Biochemist: Which surface of the DNA/RNA-binding protein Alba does this antibody Fv cover?

Target sequence: MAEETTEKGTAKEKRRNDENTIFVGNKPPMSYVLAIVTQFNTSGSDEVVIKARGRAISRAVDAAEITRNRFVTDADVKNINISTESMTNEEGRTSNVSSIEICLTTKKKGK

Starting Fv: VH: EVTLKESGPALVKPTQTLTLTCTFSGFSLSDWTIQVGWIRQPPGKALEWLANIDFDDKKYYNPSLKNRLTISKDTSKNQVVLTMTNMDPVDTATYYCARLEDGDFDVWGQGTMVTVSS VL: DIQMTQSPSSLSASVGDRVTITCLASEDIYRFLAWYQQKPGKAPKLLIYAASTLQSGVPSRFSGSGSGTDYTLTISSLQPEDFATYYCQQGINKLITFGGGTKVEIK

Structure prediction before any mutation:
């Protein structure tokens, strides 16, 4: 990922790599647990990223913890990043909101 | 209150390009879990999904129609636009725009009927 | 991609009847299944998401169940306002597929 983006500089075709990312919204935590587990099973990836902002942060933490304690028990938290993001509402006004990024990884990598 | 409204021509001739606009209010397409999509329904027939666009301008198209479809958004106007090329009488349908939240279309527009004929 | 087969295509029932509608996916959709109700001349309305979770404001006589490829919508006691067409929908791989619909008619 990082290797390709640093080589090209400004490729307009380059998008954020969200293929293994679960964005947490307003549904119950188990909906996001299901999405995380499905991502591990269908993508073949060792890594799933969970992102949330505002009120959804608590749900994202719940989803991550339920996943690794009950469904993907060989998963660990690789890292957690927090940041501030700008949101523009429908009226064009901007506000800042807290966000979280939780990276879950499995220890079972092909050797 | 979340609303979506479709606008565009009621009548299109075969081979022409259809352009439909969805104007929405009560939500922002900057929300990570929100998409806006288009679904059509020929008279008396089933729903058919056409396309979605998300907060990051990622676009998803019905594979059987993707060479005829283009979806775009104008966040400054709260609009999503669908373009469908080479219209045919079989494309006569009611066209809906709807908000997708985490994989489910939870709010729909009222739909706009598009007739394709000579 | 994923095909959704909905059955029956239509049924006739009386007020108070228990009604069951089936949706089969061509592959595992991991309970990413929604049910919609559509009355004539109106847009569809979301009833159930995640296979079994009722949308806010939906009466408890509606219920959903299933896993893997097999999903069911049940109306425990049909009411006059429930005469409509029902659709299932999946979106597991971000490509949306609807079932063919089930028209529920008054007997």
């Amino acid at each position: 990922m990082a290797e390709e983006t640093t080589e090209k500089g400004t490729a307009k075709e380059k998008r954020r790599n969200d293929e293994n990312t679960i964005f947490v919204g307003n549904k119950p935590p188990m909906s996001y647990v299901l999405a995380i587990v499905t991502q591990f099973n269908t993508s073949g990836s060792d890594e799933v990223v969970i992102k949330a902002r505002g009120r959804a942060i608590s749900r994202a933490v719940d989803a991550a913890e339920i996943t690794r304690n009950r469904f993907v028990t060989d998963a660990d938290v690789k890292n957690i990043n927090i940041s501030t993001e700008s949101m523009t509402n429908e009226e064009g006004r901007t506000s800042n909101v807290s966000s979280i990024e939780i990276c879950l990884t499995t220890k079972k990598k092909g050797k | 209150e979340v609303t979506l409204k479709e606008s565009g021509p009621a009548l299109v001739k075969p081979t022409q390009t259809l352009t439909l606009t969805c104007t929405f209010s009560g939500f922002s397409l900057s929300d990570w879990t929100i998409q806006v999509g288009w679904i059509r329904q020929p008279p008396g027939k089933a729903l058919e999904w056409l396309a979605n666009i998300d907060f990051d301008d990622k676009k998803y198209y019905n594979p059987s129609l993707k060479n005829r479809l283009t979806i775009s958004k104008d966040t400054s106007k709260n609009q999503v636009v669908l373009t469908m090329t080479n219209m045919d009488p079989v494309d006569t349908a009611t066209y809906y725009c709807a908000r997708l939240e985490d994989g489910d279309f939870d709010v729909w527009g009222q739909g706009t009927m598009v007739t394709v004929s000579s | 991609d994923i095909q959704m087969t909905q059955s029956p295509s239509s049924l006739s029932a009386s007020v108070g009847d228990r009604v069951t509608i089936t949706c089969l996916a061509s592959e595992d959709i991991y309970r990413f299944l929604a049910w919609y109700q559509q009355k004539p001349g109106k847009a569809p309305k979301l009833l159930i998401y995640a296979a079994s979770t009722l949308q806010s404001g939906v009466p408890s006589r509606f219920s959903g169940s299933g896993s893997g490829t097999d999903y069911t919508l049940t109306i425990s006691s049909l009411q006059p306002e429930d005469f409509a067409t029902y659709y299932c929908q999946q979106g597991i791989n971000k490509l949306i597929t609807f079932g063919g619909g089930t028209k529920v008619e008054i007997k």

Structural biologist: The heavy chain lies across several strands and a neighbouring loop, while the light chain mainly meets a helix. Structures and outcomes here are computed predictions, not measurements. H: and L: mark the antibody chains, and unprefixed residues are Alba's. Numbering runs sequentially along each chain.

Biochemist: What does L:N93D do?

Structural biologist: It underperforms the starting design by a wide margin in silico. L:Asn93, in CDR-L3, has no steady target contact, and the variant cannot be placed confidently, so contacts don't explain the drop. The starting design remains the template, our best so far.

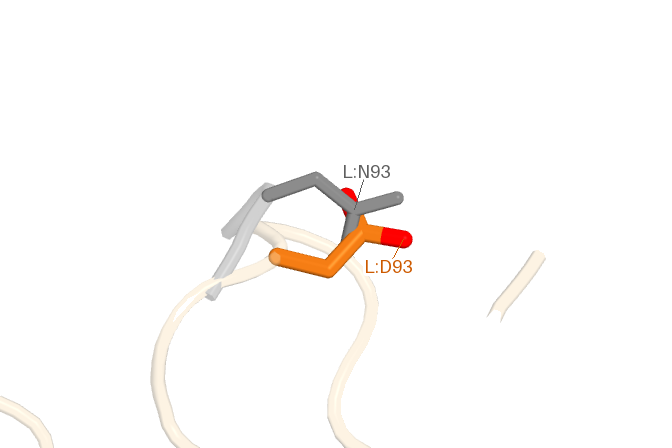
L:N93D laid onto the template's pose, old side chain gray and new orange, with no target residue (blue in other close-ups) near enough to draw. These views use one predicted model apiece and draw its polar contacts as dashes; the description keeps to bonds found in a majority of the models.

Biochemist: And L:F32I/L:L95S?

Structural biologist: This variant underperforms in silico. L:Phe32 in CDR-L1 rests against Leu34, Ala35 and Thr38 on the helix, whereas L:Leu95 in CDR-L3 makes no lasting contact. Isoleucine may cover that patch less well, but no reliable pose emerges, and either substitution could be responsible.

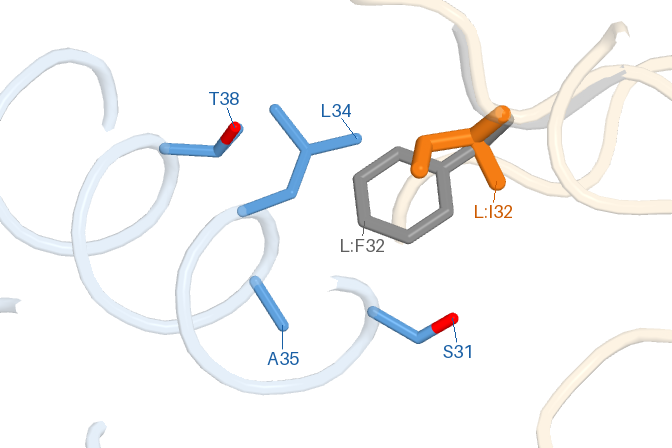
L:F32I overlaid on the template's pose, beside Leu34, Ala35 and Thr38.

Biochemist: What about H:W32Y?

Structural biologist: It outperforms the template in silico and replaces it. In CDR-H1, tryptophan packs against Phe23, Lys51, Ala52, Arg53 and Glu85. Tyrosine keeps most of that packing and hydrogen-bonds to Glu85, so a ring with a hydroxyl tip seems to suit this site. Elsewhere, H:Asn78 gains a hydrogen bond to the Glu90 backbone, while H:Asp102 loses its backbone bond to Lys27 and L:Ile92 its packing on Thr38.

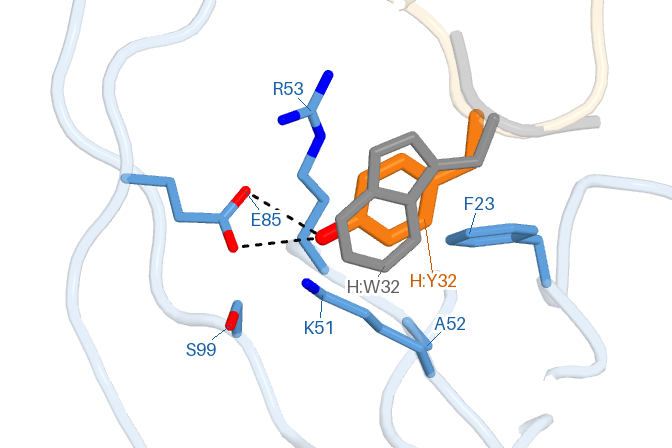
H:W32Y among Phe23, Lys51, Ala52, Arg53 and Glu85.

Biochemist: How does H:D31S/H:D102N fare?

Structural biologist: In silico it underperforms badly, with no dependable pose. H:Asp31 in CDR-H1 only grazes Arg53 and Met87, but H:Asp102 in CDR-H3 lies against Lys27 and hydrogen-bonds to Alba's Tyr32. Both substitutions remove negative charge near basic residues, which may explain the decline.

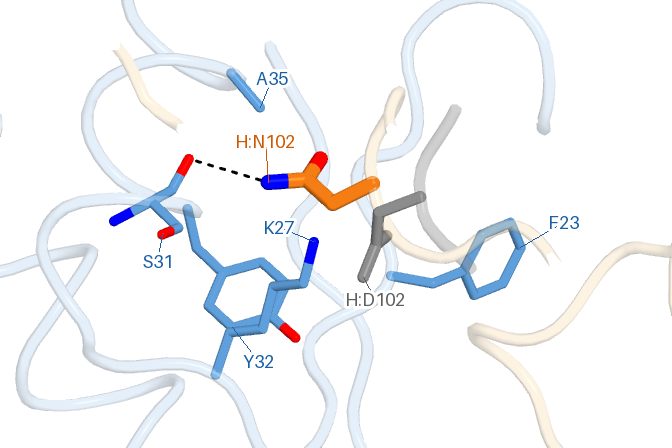
H:D102N near Alba's Lys27, Ser31 and Tyr32.

Biochemist: What happens with H:Y32F/H:E101D?

Structural biologist: The pair greatly underperforms in silico, and its placement is uncertain. Phenylalanine lacks the hydroxyl that bonds to Glu85. Aspartate shortens H:Glu101, a CDR-H3 residue that meets Lys27 through packing and a backbone hydrogen bond. Either change could matter.

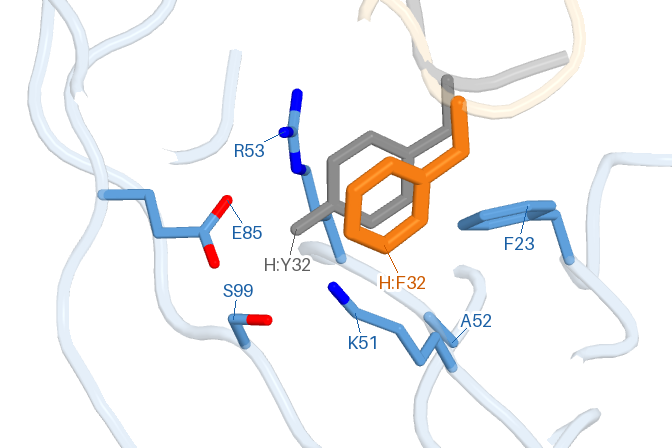
H:Y32F with Phe23, Arg53 and Glu85.

Biochemist: And H:E101D/L:Y49P?

Structural biologist: That underperforms the template in silico. H:Glu101 and the framework residue L:Tyr49 both press against Lys27; aspartate hardly reaches it, and proline loses steady contact. The pose shifts, restoring the H:Asp102 backbone bond and L:Ile92 packing, but H:Thr33 leaves Val24 and Gly25, and H:Asn78 loses its bond. Lys27 seems to favor being enclosed.

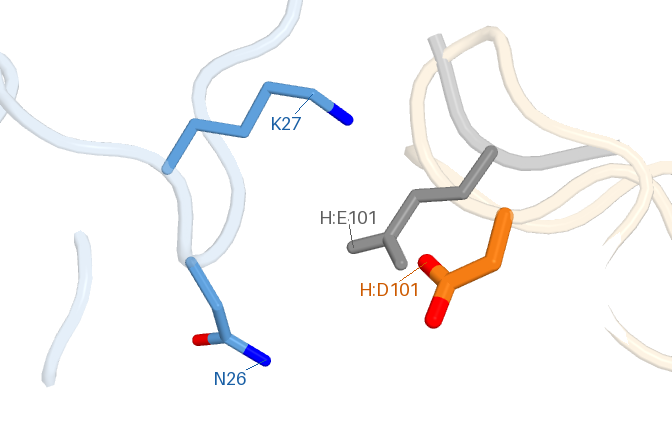
H:E101D beside Asn26 and Lys27.

Biochemist: What comes of H:Y61F/L:F32D?

Structural biologist: It underperforms heavily in silico and yields no trustworthy pose. H:Tyr61 in CDR-H2 has no stable target contact. Aspartate at L:32 would put a charge where a ring covers Leu34 and Ala35, a plausible cost, though the pair doesn't isolate it.

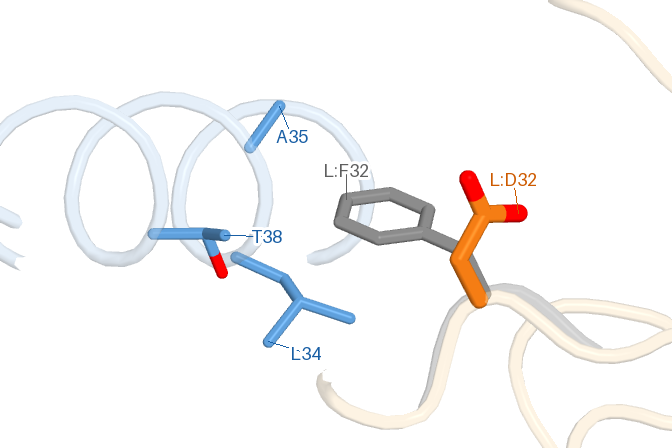
L:F32D superimposed on the template's pose, by Leu34, Ala35 and Thr38.

Biochemist: How about H:Y32E alone?

Structural biologist: This single substitution underperforms sharply in silico, leaving the pose unresolved. Glutamate probably cannot replace the ring's packing against Phe23, and it would bring negative charge toward Glu85, tyrosine's hydrogen-bond partner.

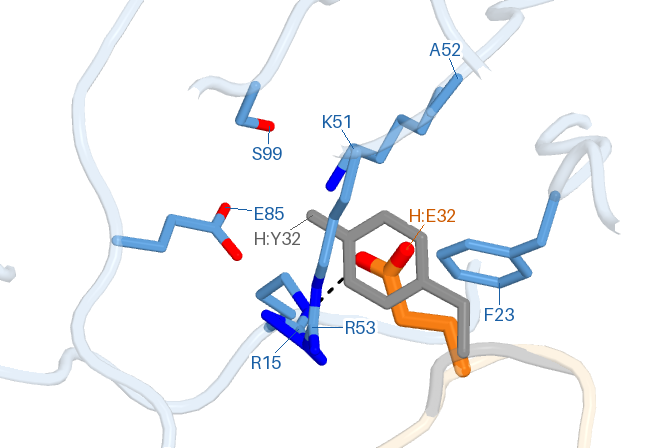
H:Y32E amid Phe23, Lys51, Arg53 and Glu85.

Biochemist: And H:Y32W/H:F55H?

Structural biologist: In silico, the variant underperforms by a large margin and has no confident placement. Restoring tryptophan gives up the hydroxyl, while histidine makes the CDR-H2 ring that touches Phe23 smaller and more polar. Since the starting design accommodates tryptophan, histidine probably contributes.

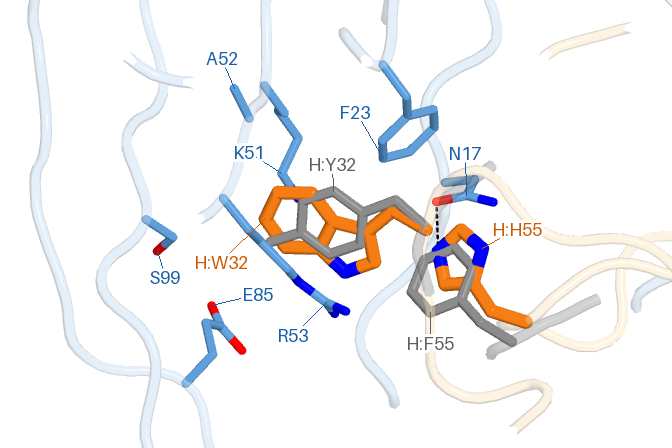
H:Y32W/H:F55H with Phe23, Arg53 and Glu85.

Biochemist: What does H:S28N/H:D102V give?

Structural biologist: It strongly underperforms in silico. H:Ser28 in CDR-H1 hydrogen-bonds to the Thr88 backbone and touches Asn89, where asparagine may be too bulky. Valine cannot reproduce the bond from H:Asp102 to Alba's Tyr32. Without a reliable pose, both explanations are tentative.

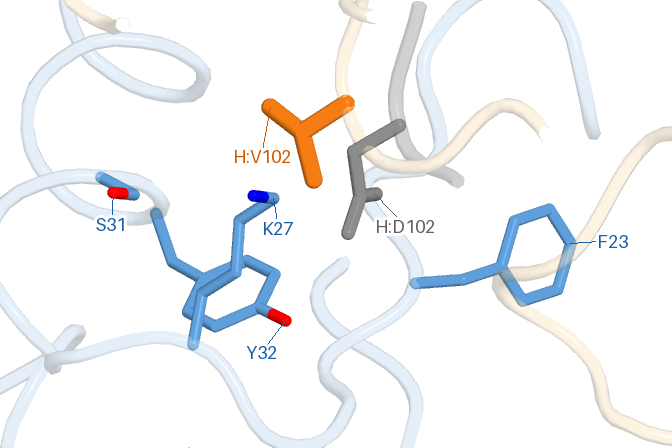
H:D102V near Alba's Phe23, Lys27 and Tyr32.

Biochemist: What about L:F32Y/L:N93V?

Structural biologist: Together they underperform severely in silico, with no convincing pose. Tyrosine adds a hydroxyl at the largely nonpolar helix patch. L:Asn93 lacks a steady target partner, yet both variants replacing it suffer, so it may support its loop's shape.

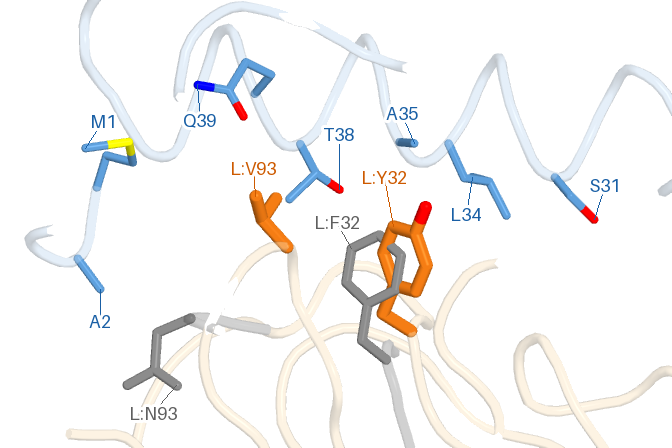
L:F32Y/L:N93V beside Leu34, Ala35, Thr38 and Gln39.

Biochemist: And L:R31K/L:I92F?

Structural biologist: This pair outperforms the template in silico, and both substitutions carry forward. Lysine in CDR-L1 just brushes Leu34, as arginine does. In CDR-L3, phenylalanine packs against Thr38, which isoleucine scarcely reaches. The larger ring may cover the helix better, but the pose also shifts, and the credit can't be divided.

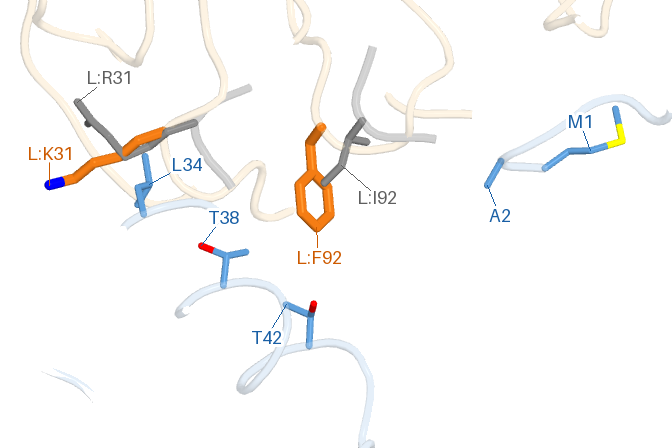
L:R31K/L:I92F with Leu34, Thr38 and Thr42.

Biochemist: How does H:K59N/L:Y49Q do?

Structural biologist: It falls far behind, underperforming in silico without a settled pose. H:Lys59 in CDR-H2 has no persistent target contact, whereas L:Tyr49 offers Lys27 a flat ring. Glutamine may be a poor replacement for that surface, though its effect isn't isolated.

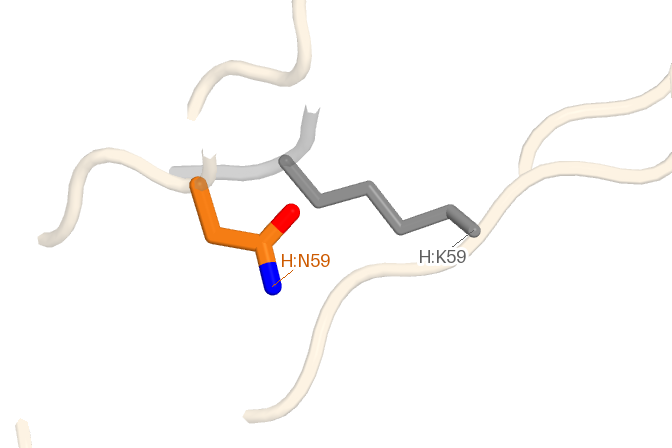
H:K59N, with no target residue close enough to show.

Biochemist: What happens with H:F55W/H:G103Y?

Structural biologist: In silico it outperforms the template and takes its place. Tryptophan keeps phenylalanine's contact with Phe23 and also reaches Arg16; broad aromatic rings often pair well with arginine. Tyrosine in CDR-H3 lightly touches Ala35, where glycine has no steady contact, and H:Asp102 gains a salt bridge to Lys27. Either substitution could underlie the gain.

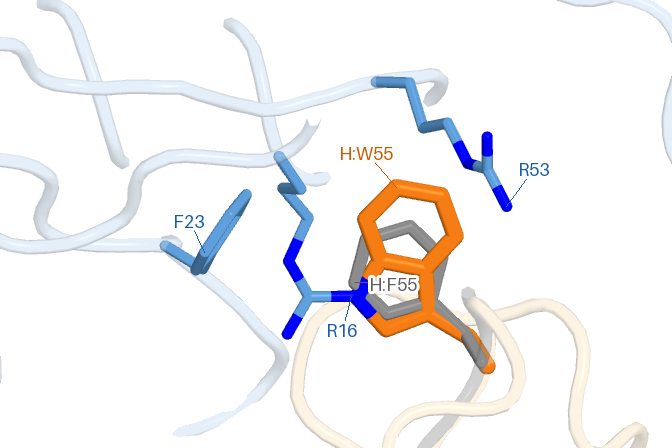
H:F55W beside Arg16, Phe23 and Arg53.

Biochemist: And H:W55F/L:K94V?

Structural biologist: The variant underperforms steeply in silico. Phenylalanine keeps Phe23 but loses Arg16. Valine in CDR-L3 packs against Glu13, whereas lysine has no regular partner. The pose moves, and H:Ser30 loses its packing on Met87. This fits a role for tryptophan, but L:K94V clouds the comparison.

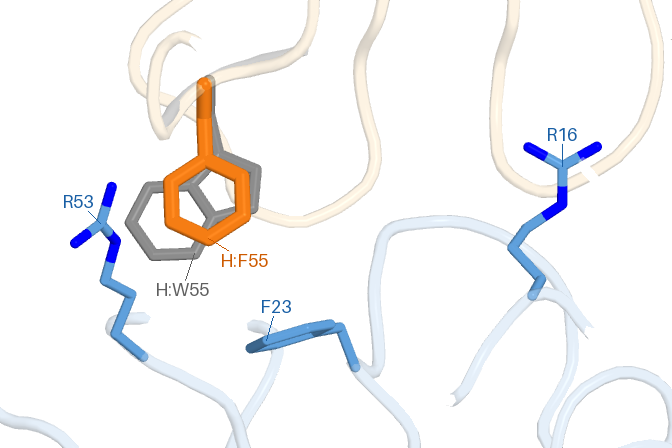
H:W55F with Arg16, Phe23 and Arg53.

Biochemist: What about H:Y32D/H:W55D?

Structural biologist: It underperforms drastically in silico and cannot be positioned reliably. Both rings flanking Phe23 become short, charged side chains, presumably sacrificing packing that nearby basic residues cannot make up for.

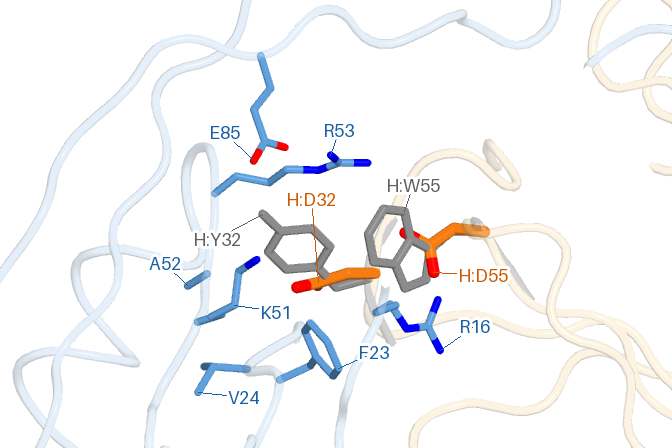
H:Y32D/H:W55D laid over the template's pose, with Arg16, Phe23, Arg53 and Glu85.

Biochemist: How does L:Y49R fare?

Structural biologist: By a wide margin, it underperforms in silico. Arginine still packs against Lys27, but sets one positive charge beside another. Repulsion is the likely cost, despite new salt bridges from H:Asp56 to Lys14 and H:Lys59 to Glu13.

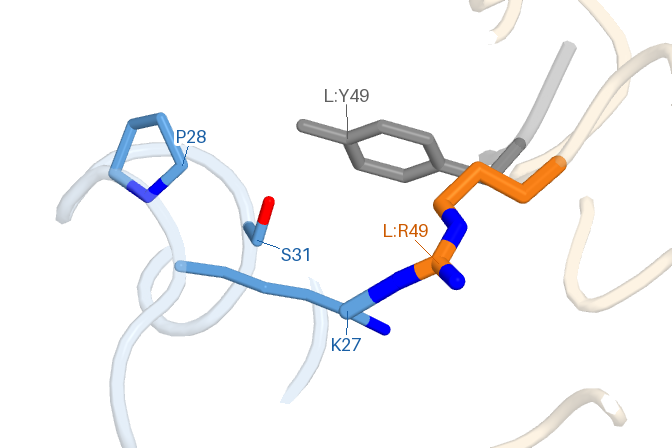
L:Y49R near Lys27, Pro28 and Ser31.

Biochemist: Which design comes out best overall?

Structural biologist: The one carrying H:W32Y/H:F55W/H:G103Y and L:R31K/L:I92F. It far outperforms the starting design in silico, and its interface is predicted with confidence.

Final Fv: VH: EVTLKESGPALVKPTQTLTLTCTFSGFSLSDYTIQVGWIRQPPGKALEWLANIDWDDKKYYNPSLKNRLTISKDTSKNQVVLTMTNMDPVDTATYYCARLEDYDFDVWGQGTMVTVSS VL: DIQMTQSPSSLSASVGDRVTITCLASEDIYKFLAWYQQKPGKAPKLLIYAASTLQSGVPSRFSGSGSGTDYTLTISSLQPEDFATYYCQQGFNKLITFGGGTKVEIK

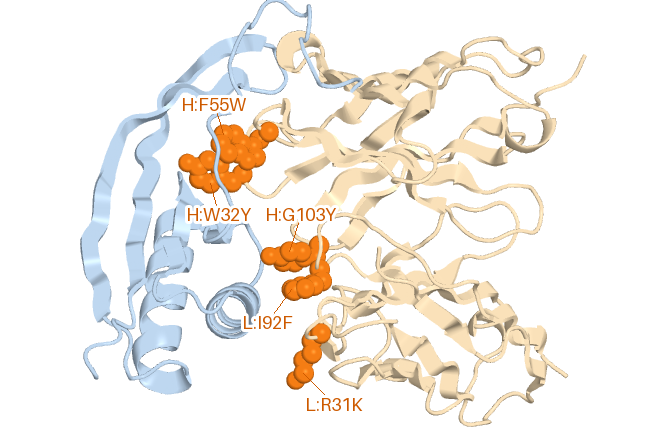
The whole final complex, Alba pale blue and the Fv pale orange, with side chains that differ from the start as orange spheres.

Biochemist: So what does Alba want from a binder?

Structural biologist: The predictions favor aromatic rings around Phe23: tyrosine at H:32, which also bonds to Glu85, and tryptophan at H:55, introduced alongside H:Tyr103. Arg16 meets that tryptophan and forms salt bridges with H:Asp54 and H:Asp56. Small polar residues fit along the strands, with H:Ser28 and H:Ser30 bonding to the Thr88 backbone and H:Thr33 against Phe23.

Around Lys27, they favor acidic H:Glu101, H:Asp102 and H:Asp104, plus the neutral ring of L:Tyr49. On the helix, L:Tyr30 and L:Phe32 provide aromatic cover; L:Phe92 may help, though its packing isn't a steady feature of the final model.

The predictions argue against acids at H:32 and positive charge at L:49. Paired substitutions also caution against replacing L:Phe32 or H:Asp102. L:Asn93 is best left alone too, even without a steady contact to explain why.